Designing a nanobody against a Burkholderiales ferredoxin

The target is a ferredoxin family protein from Burkholderiales, possibly a single domain of it, and the binder is a nanobody of 113 residues. All structures here are computed, and the statements about binding are predictions with no affinity measurements behind them.

Target sequence: MAYVVTSACINCKHSTCVEVCPTDSFHEGPNMLVIHPEDCIDCAICVPECPERAIFAADEVPPAERESIERNAELADRWPSIMKRSAPMNGYETWRNVGPRWHVLLDYED

Starting nanobody: DVQLVESGGGLVQPGGSLRLSCAASESIFSKYAMAWYRQGPGEQRELVAVIDSEEEPAYADSVKGRFTISRDNAKNMVYLLMSNLRPEDTAVYYCNRITSAPWGQGTQVTVSS

Modelled complex:
Amino acid sequence: MAYVVTSACINCKHSTCVEVCPTDSFHEGPNMLVIHPEDCIDCAICVPECPERAIFAADEVPPAERESIERNAELADRWPSIMKRSAPMNGYETWRNVGPRWHVLLDYED
Amino acid sequence: DVQLVESGGGLVQPGGSLRLSCAASESIFSKYAMAWYRQGPGEQRELVAVIDSEEEPAYADSVKGRFTISRDNAKNMVYLLMSNLRPEDTAVYYCNRITSAPWGQGTQVTVSS
């Protein structure tokens, strides 16, 4: 069962999880990271690295974040891979514990 | 050592247009993705649009098709062309790079009949 990034990552993108992924399964959007489900080997090493606790096993995703399963699969096919950590997003502190926030997700234009 | 000056806001009727401008210091602008944010009364500052250093834009769903972000790398300027404005677009608009930097004063946009 793959791991997924929930909306707790949106507007935060600490990217600390990226450097520990052995298969480089993370992909980067404008204000979120996602995991490619077909590249994930279920090692769970990324889970404790996220300061926002945004990463879950797909079968352990909170009910309010179930949309993350489909979102990760779709977006990972479209967004470029990321292998090196960067800085967190400006203002990430104000988004902690805000709850599900898929409505503020940005995406590139086609 | 970082300066951001937003301008171009004002009062406009629904359906109207405004063009916001942001002048940024080279240290905040060069090589960074730049963004427009907005903050309505009693709300969090939220990301509206991003433009990377290669000028590829991204938008929040609520503004897609109505707003256009652009940048002039020679002048260290970022712009937001806002069209078909709605009352819910009323906010203070801020420009900044996507990663941590001090905020400017913002520019007020008010959409009201």

Residues are numbered sequentially along each chain, not by an antibody scheme. In the starting design, the nanobody meets a surface made mostly of loops. In CDR2, Val50 rests on the target's Leu106, Glu56 on Tyr108, and Ala58 on Pro30 and Tyr108, while Tyr59 pairs its backbone with that of Asp107 and touches Glu109. In CDR3, Ile98 lies against the target's Met89 and Thr99 against Ala87, and both join Ala101 in hydrogen bonding to Asn90 through their backbones.

The nanobody's framework also takes part. Gln44 and Glu46 reach the target helix holding Thr94 and Trp95, Leu47 contacts Asn31 and Leu106, Ala60 contacts Leu106, and Trp103 lies against Asn90. Each design below adds one mutation to the parent, meaning the best design so far, and is compared with it.

Design 1. What does A58V, a step up in size in CDR2, do to the starting design? Result: Predicted affinity decreases sharply, and the mutation is dropped. The nanobody's Ala58 fits against the target's Pro30 and Tyr108, whereas the valine variant cannot be placed reliably on the target. Valine branches right next to the backbone, and its extra methyl groups probably need more room than this spot offers.

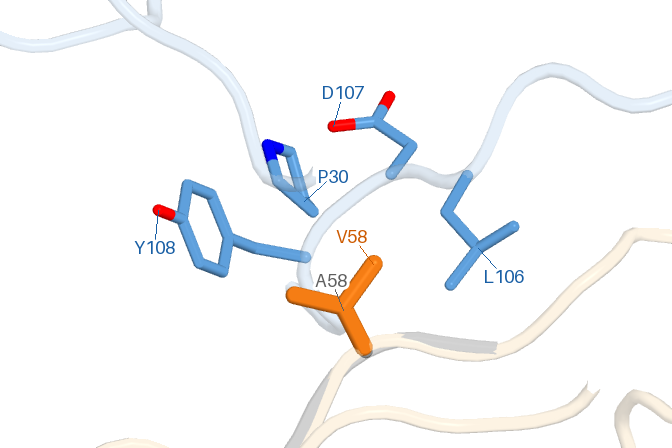
A58V laid onto the parent's pose, with the old side chain gray, the new one orange, and the target's Pro30, Leu106, Asp107 and Tyr108 blue. Here and below, any dashes link polar atoms that lie close in one sampled model; some don't hold up in repeat predictions, and the text doesn't count them.

Design 2. How does I98T, which puts a smaller, polar side chain in CDR3, compare? Result: This design is predicted to bind more tightly and becomes the parent. Like the isoleucine, Thr98 touches the target's Met89 and pairs its backbone with that of Asn90. Elsewhere, the nanobody's Val50 gains contact with the target's Pro30. A small shift in the overall fit may be responsible, since the contacts at position 98 do not explain the gain.

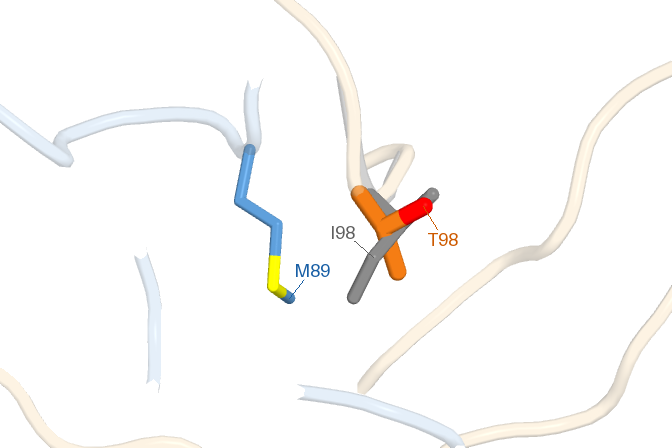
I98T beside the target's Met89.

Design 3. What happens when R97H replaces a long CDR3 side chain with a ring? Result: The mutation is expected to reduce affinity greatly, so the parent stays. The nanobody's Arg97 hydrogen bonds to the target's Asn90 through its backbone, and with histidine no dependable binding pose emerges. Because the original contact does not use the side chain, the ring may act indirectly by altering the shape of the loop.

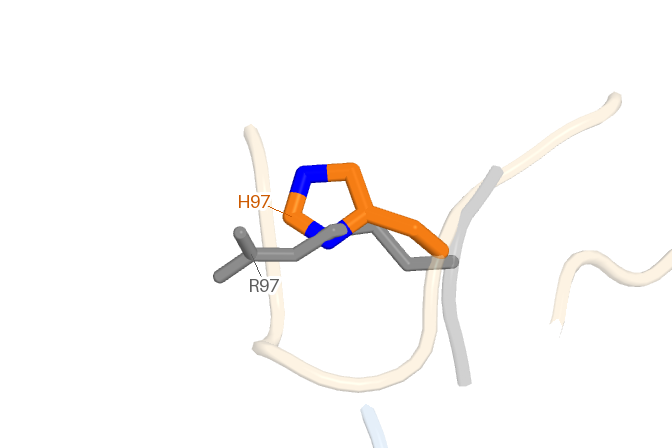
R97H laid onto the parent's pose, with no target residue near enough to be drawn.

Design 4. How does the large aromatic side chain of T99W fare in CDR3? Result: The design is predicted to bind far more weakly and is set aside. The nanobody's Thr99 sits against the target's Ala87, but the tryptophan variant has no trustworthy position on the target. An indole is probably too bulky for a place where the two loops approach closely.

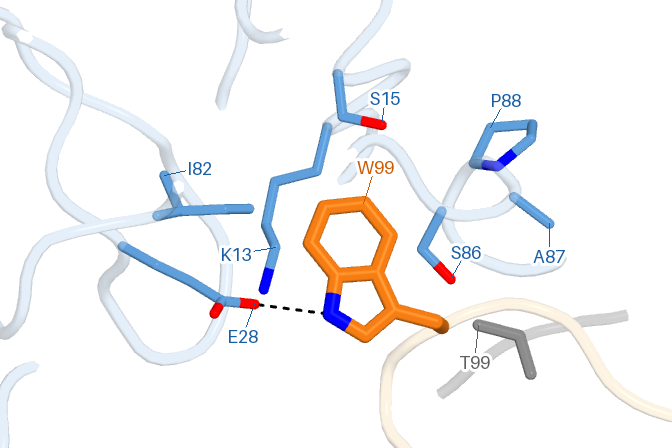
T99W with the target's Lys13, Ser15, Glu28, Ile82, Ser86, Ala87 and Pro88.

Design 5. What comes of N96D, an amide turned into an acid at the base of CDR3? Result: Predicted affinity decreases, and Asn96 is retained. The asparagine only grazes the target's Asn90, while aspartate presses against it and forms a hydrogen bond. However, the nanobody's Val50 loses its contact with the target's Leu106. The cost of partly shielding a charge from water may outweigh the new bond, so an added contact need not mean a better design.

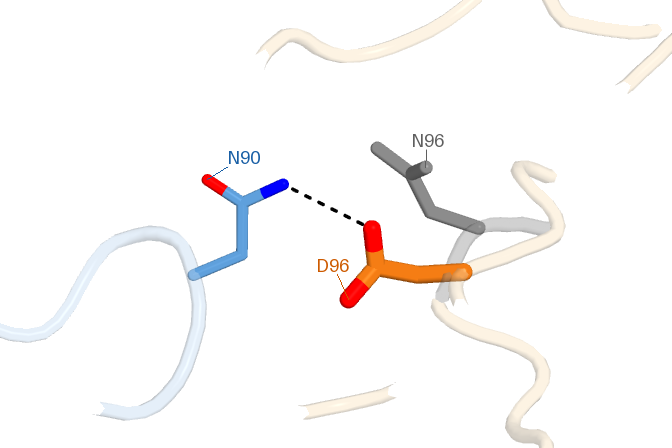
N96D next to the target's Asn90.

Design 6. What does R97Y, with its phenol ring, do in CDR3? Result: A large decrease in affinity is predicted, leaving the parent unchanged. In place of the backbone hydrogen bond from the nanobody's Arg97 to the target's Asn90, there is no well-defined complex to examine. Together with the histidine variant, this suggests that the loop accommodates a rigid ring poorly here.

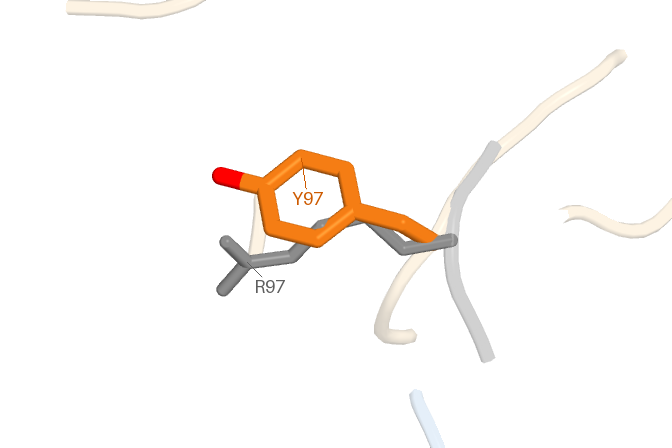
R97Y laid onto the parent's pose, where no target residue is close enough to show.

Design 7. What follows from reversing a charge in CDR2 with E56R? Result: The mutation is expected to enhance affinity and is carried forward. The nanobody's Glu56 by now only brushes the target's Tyr108, whereas Arg56 lies against it. Arginine's long chain and flat, positive end suit an aromatic ring. The charge may also help beside the target's acidic Asp107 and Glu109, although no salt bridge appears.

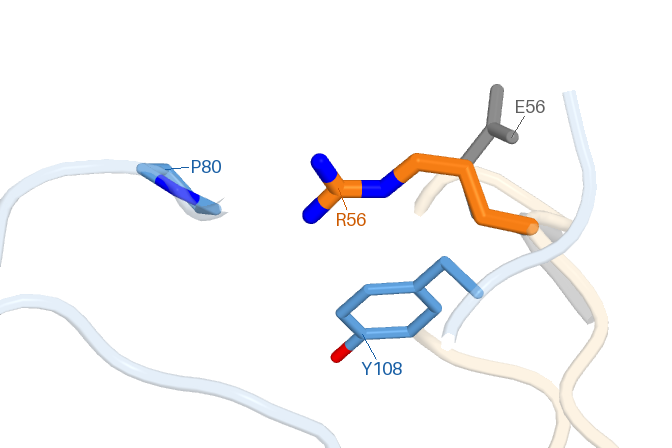
E56R with the target's Pro80 and Tyr108.

Design 8. How does P57T, at the neighboring CDR2 position, change things? Result: Predicted affinity increases, making this the new parent. The nanobody's Pro57 already pairs its backbone with that of the target's Glu109. Threonine keeps the pairing and adds a side-chain hydrogen bond to the same residue, which proline cannot do. That bond plausibly accounts for the gain, which comes even though the nanobody's Val50 slips away from the target's Leu106.

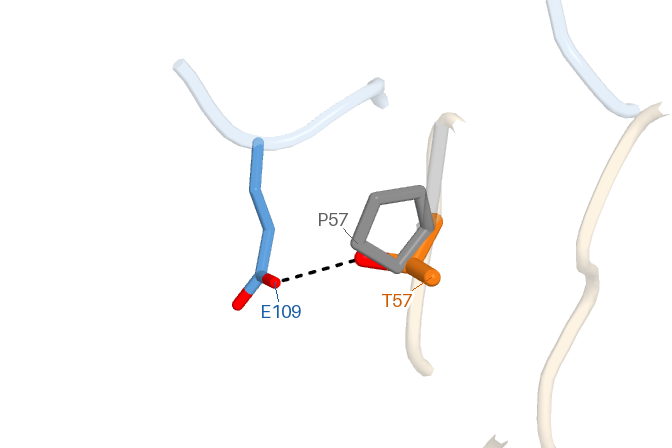
P57T beside the target's Glu109.

Design 9. What is the effect of R97I, a branched, nonpolar side chain in CDR3? Result: This design is predicted to bind more weakly and is not kept. The backbone hydrogen bond from the nanobody's Arg97 to the target's Asn90 gives way to a glancing touch. Isoleucine restricts the backbone it sits on and may nudge the loop out of position, though less severely than the rings appear to.

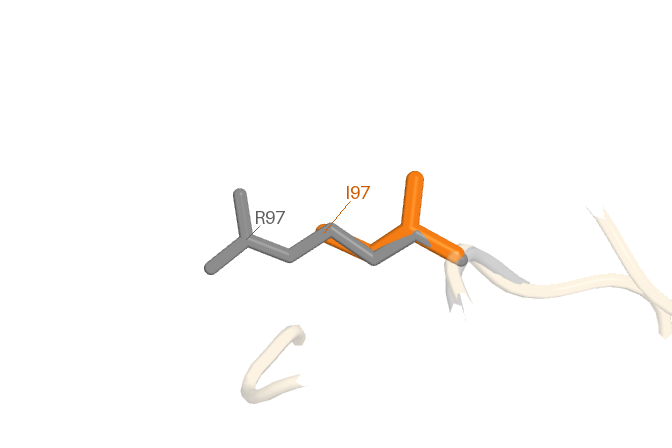
R97I, with no target residue within drawing range.

Design 10. How does T98L, which returns a hydrocarbon side chain to this CDR3 position, compare? Result: Predicted affinity is essentially unchanged, so Thr98 stays. Leucine keeps the backbone pairing with the target's Asn90 and adds contact with Met89, which threonine no longer makes steadily in this parent. The extra nonpolar contact brings no evident benefit. Since leucine matches threonine, polarity alone is unlikely to explain the earlier gain over isoleucine.

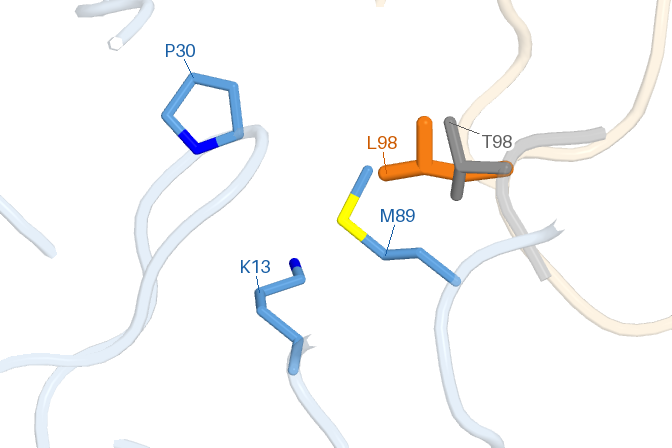
T98L with the target's Lys13, Pro30 and Met89.

Design 11. What happens when S100G removes a side chain from CDR3? Result: The design is predicted to bind about as tightly as the parent, which remains in place. The nanobody's Ser100 only skims the target's Pro88 and Asn90. Glycine forms a backbone hydrogen bond to Asn90, but the neighboring Ala101 loses its own. The more flexible loop seems simply to trade one bond for another.

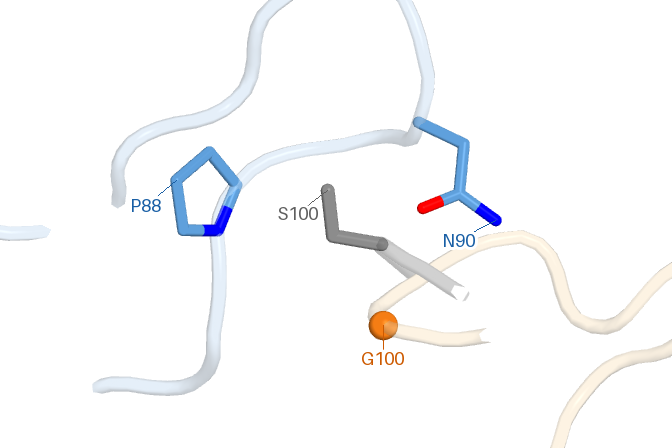
S100G near the target's Pro88 and Asn90.

Design 12. What does a negative charge in CDR2, introduced by A58D, do? Result: It is expected to reduce affinity drastically, and alanine is kept. In this parent, the nanobody's Ala58 nestles among the target's Pro30, Leu106 and Tyr108, while the aspartate variant finds no convincing pose. A larger, charged group is probably a poor match for this snug, largely nonpolar pocket, with the target's acidic residues close by.

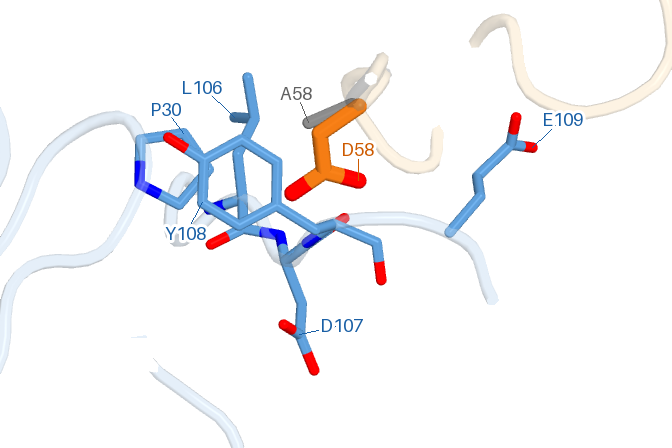
A58D laid onto the parent's pose, with the target's Pro30, Leu106, Asp107, Tyr108 and Glu109.

Design 13. How does V50I, which lengthens a CDR2 side chain by one carbon, fare? Result: Predicted affinity holds about level, and the mutation is not adopted. The nanobody's Val50 makes only light contact with the target's Pro30 and Leu106, and isoleucine settles against both. There seems to be room for the extra carbon, but filling it offers no clear advantage.

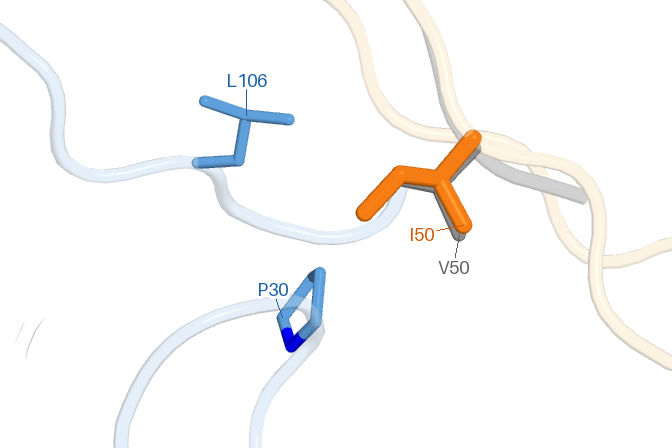
V50I with the target's Pro30 and Leu106.

Design 14. What comes of R97N, a short, neutral, polar side chain in CDR3? Result: The design is predicted to bind more tightly and takes over as the parent. Asn97 makes no lasting contact with the target, giving up arginine's backbone hydrogen bond to Asn90. Instead, the nanobody's Asn96 now hydrogen bonds to that residue. The benefit is probably indirect: asparagine may allow a loop shape that the rings and isoleucine do not, bringing its neighbor into place.

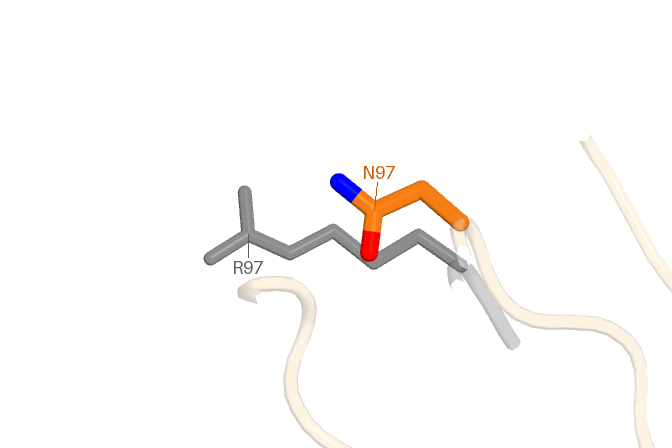
R97N, with no target residue close enough to appear.

Design 15. What does A58S, adding just a hydroxyl in CDR2, change? Result: Predicted affinity decreases steeply, so the parent stands. Serine still touches the target's Pro30 and Leu106 but loses alanine's contact with Tyr108, and the nanobody's Thr57 loses its side-chain hydrogen bond to Glu109. Taken with valine and aspartate, this suggests that the pocket tolerates neither added bulk nor polarity.

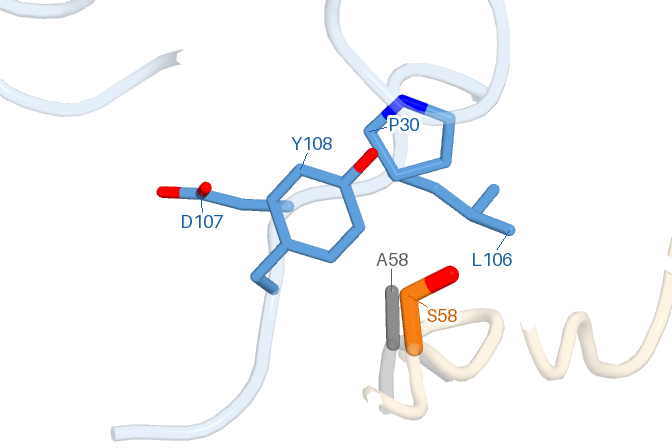
A58S among the target's Pro30, Leu106, Asp107 and Tyr108.

Design 16. How does T99L, a larger and nonpolar side chain in CDR3, perform? Result: The mutation is expected to reduce affinity and is left out. Leucine keeps threonine's contact with the target's Ala87 and even adds a backbone hydrogen bond to Asn90, so the contacts do not explain the loss. With tryptophan faring worse still, the position may favor a compact side chain.

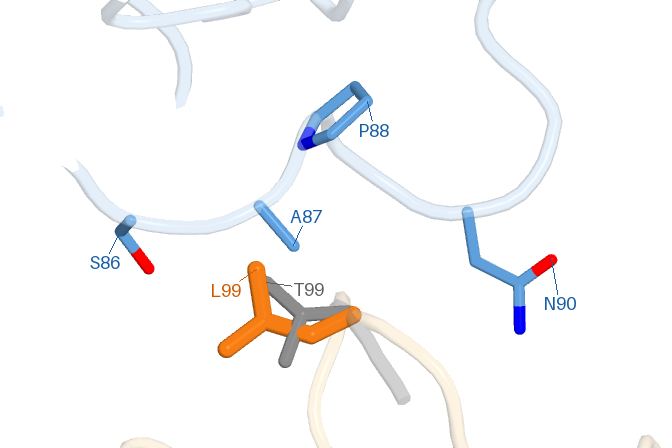
T99L with the target's Ser86, Ala87, Pro88 and Asn90.

The best design overall is design 14, which carries E56R, P57T, R97N and I98T. It is predicted to bind far more tightly than the starting nanobody, and its interface is modelled with confidence.

Final nanobody: DVQLVESGGGLVQPGGSLRLSCAASESIFSKYAMAWYRQGPGEQRELVAVIDSEERTAYADSVKGRFTISRDNAKNMVYLLMSNLRPEDTAVYYCNNTTSAPWGQGTQVTVSS

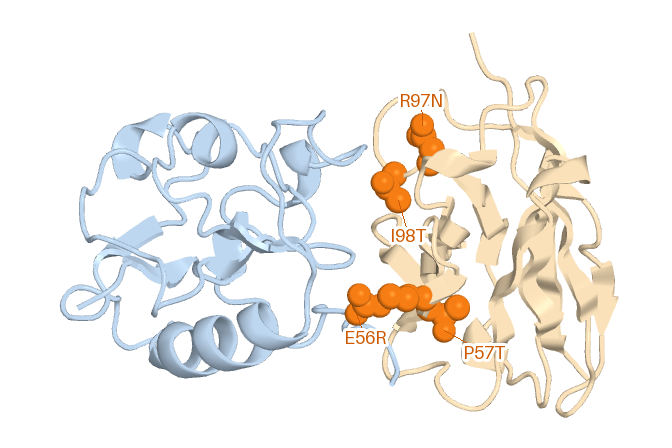
The whole final complex, with the target pale blue, the nanobody pale orange, and the side chains that differ from the start as orange spheres.

On this target, the predictions favor a binder that holds two loop patches. At the first, formed by the target's Pro30 and Leu106 through Glu109, the nanobody needs alanine at 58, where valine, aspartate and serine all bring large predicted losses. Arginine is favored at 56, lying against Tyr108 as Asp52 also does, and threonine at 57, hydrogen bonding to Glu109. Valine and isoleucine serve equally at 50.

At the second patch, the target's Ala87 through Asn90, the predictions favor a CDR3 that gathers hydrogen bonds around Asn90, from the side chain of Asn96 and the backbones of Thr98 and Ala101. They prefer a neutral amide to an acid at 96, asparagine at 97, threonine or leucine at 98, and a compact threonine at 99, while serine or glycine will do at 100. Rings or isoleucine at 97 and bulky residues at 99 are best avoided. The framework completes the modelled interface, with Gln44 on the target's Thr94 and Trp95, Leu47 on Asn31 and Leu106, and Trp103 on Asn90, though no design here tests alternatives at those positions.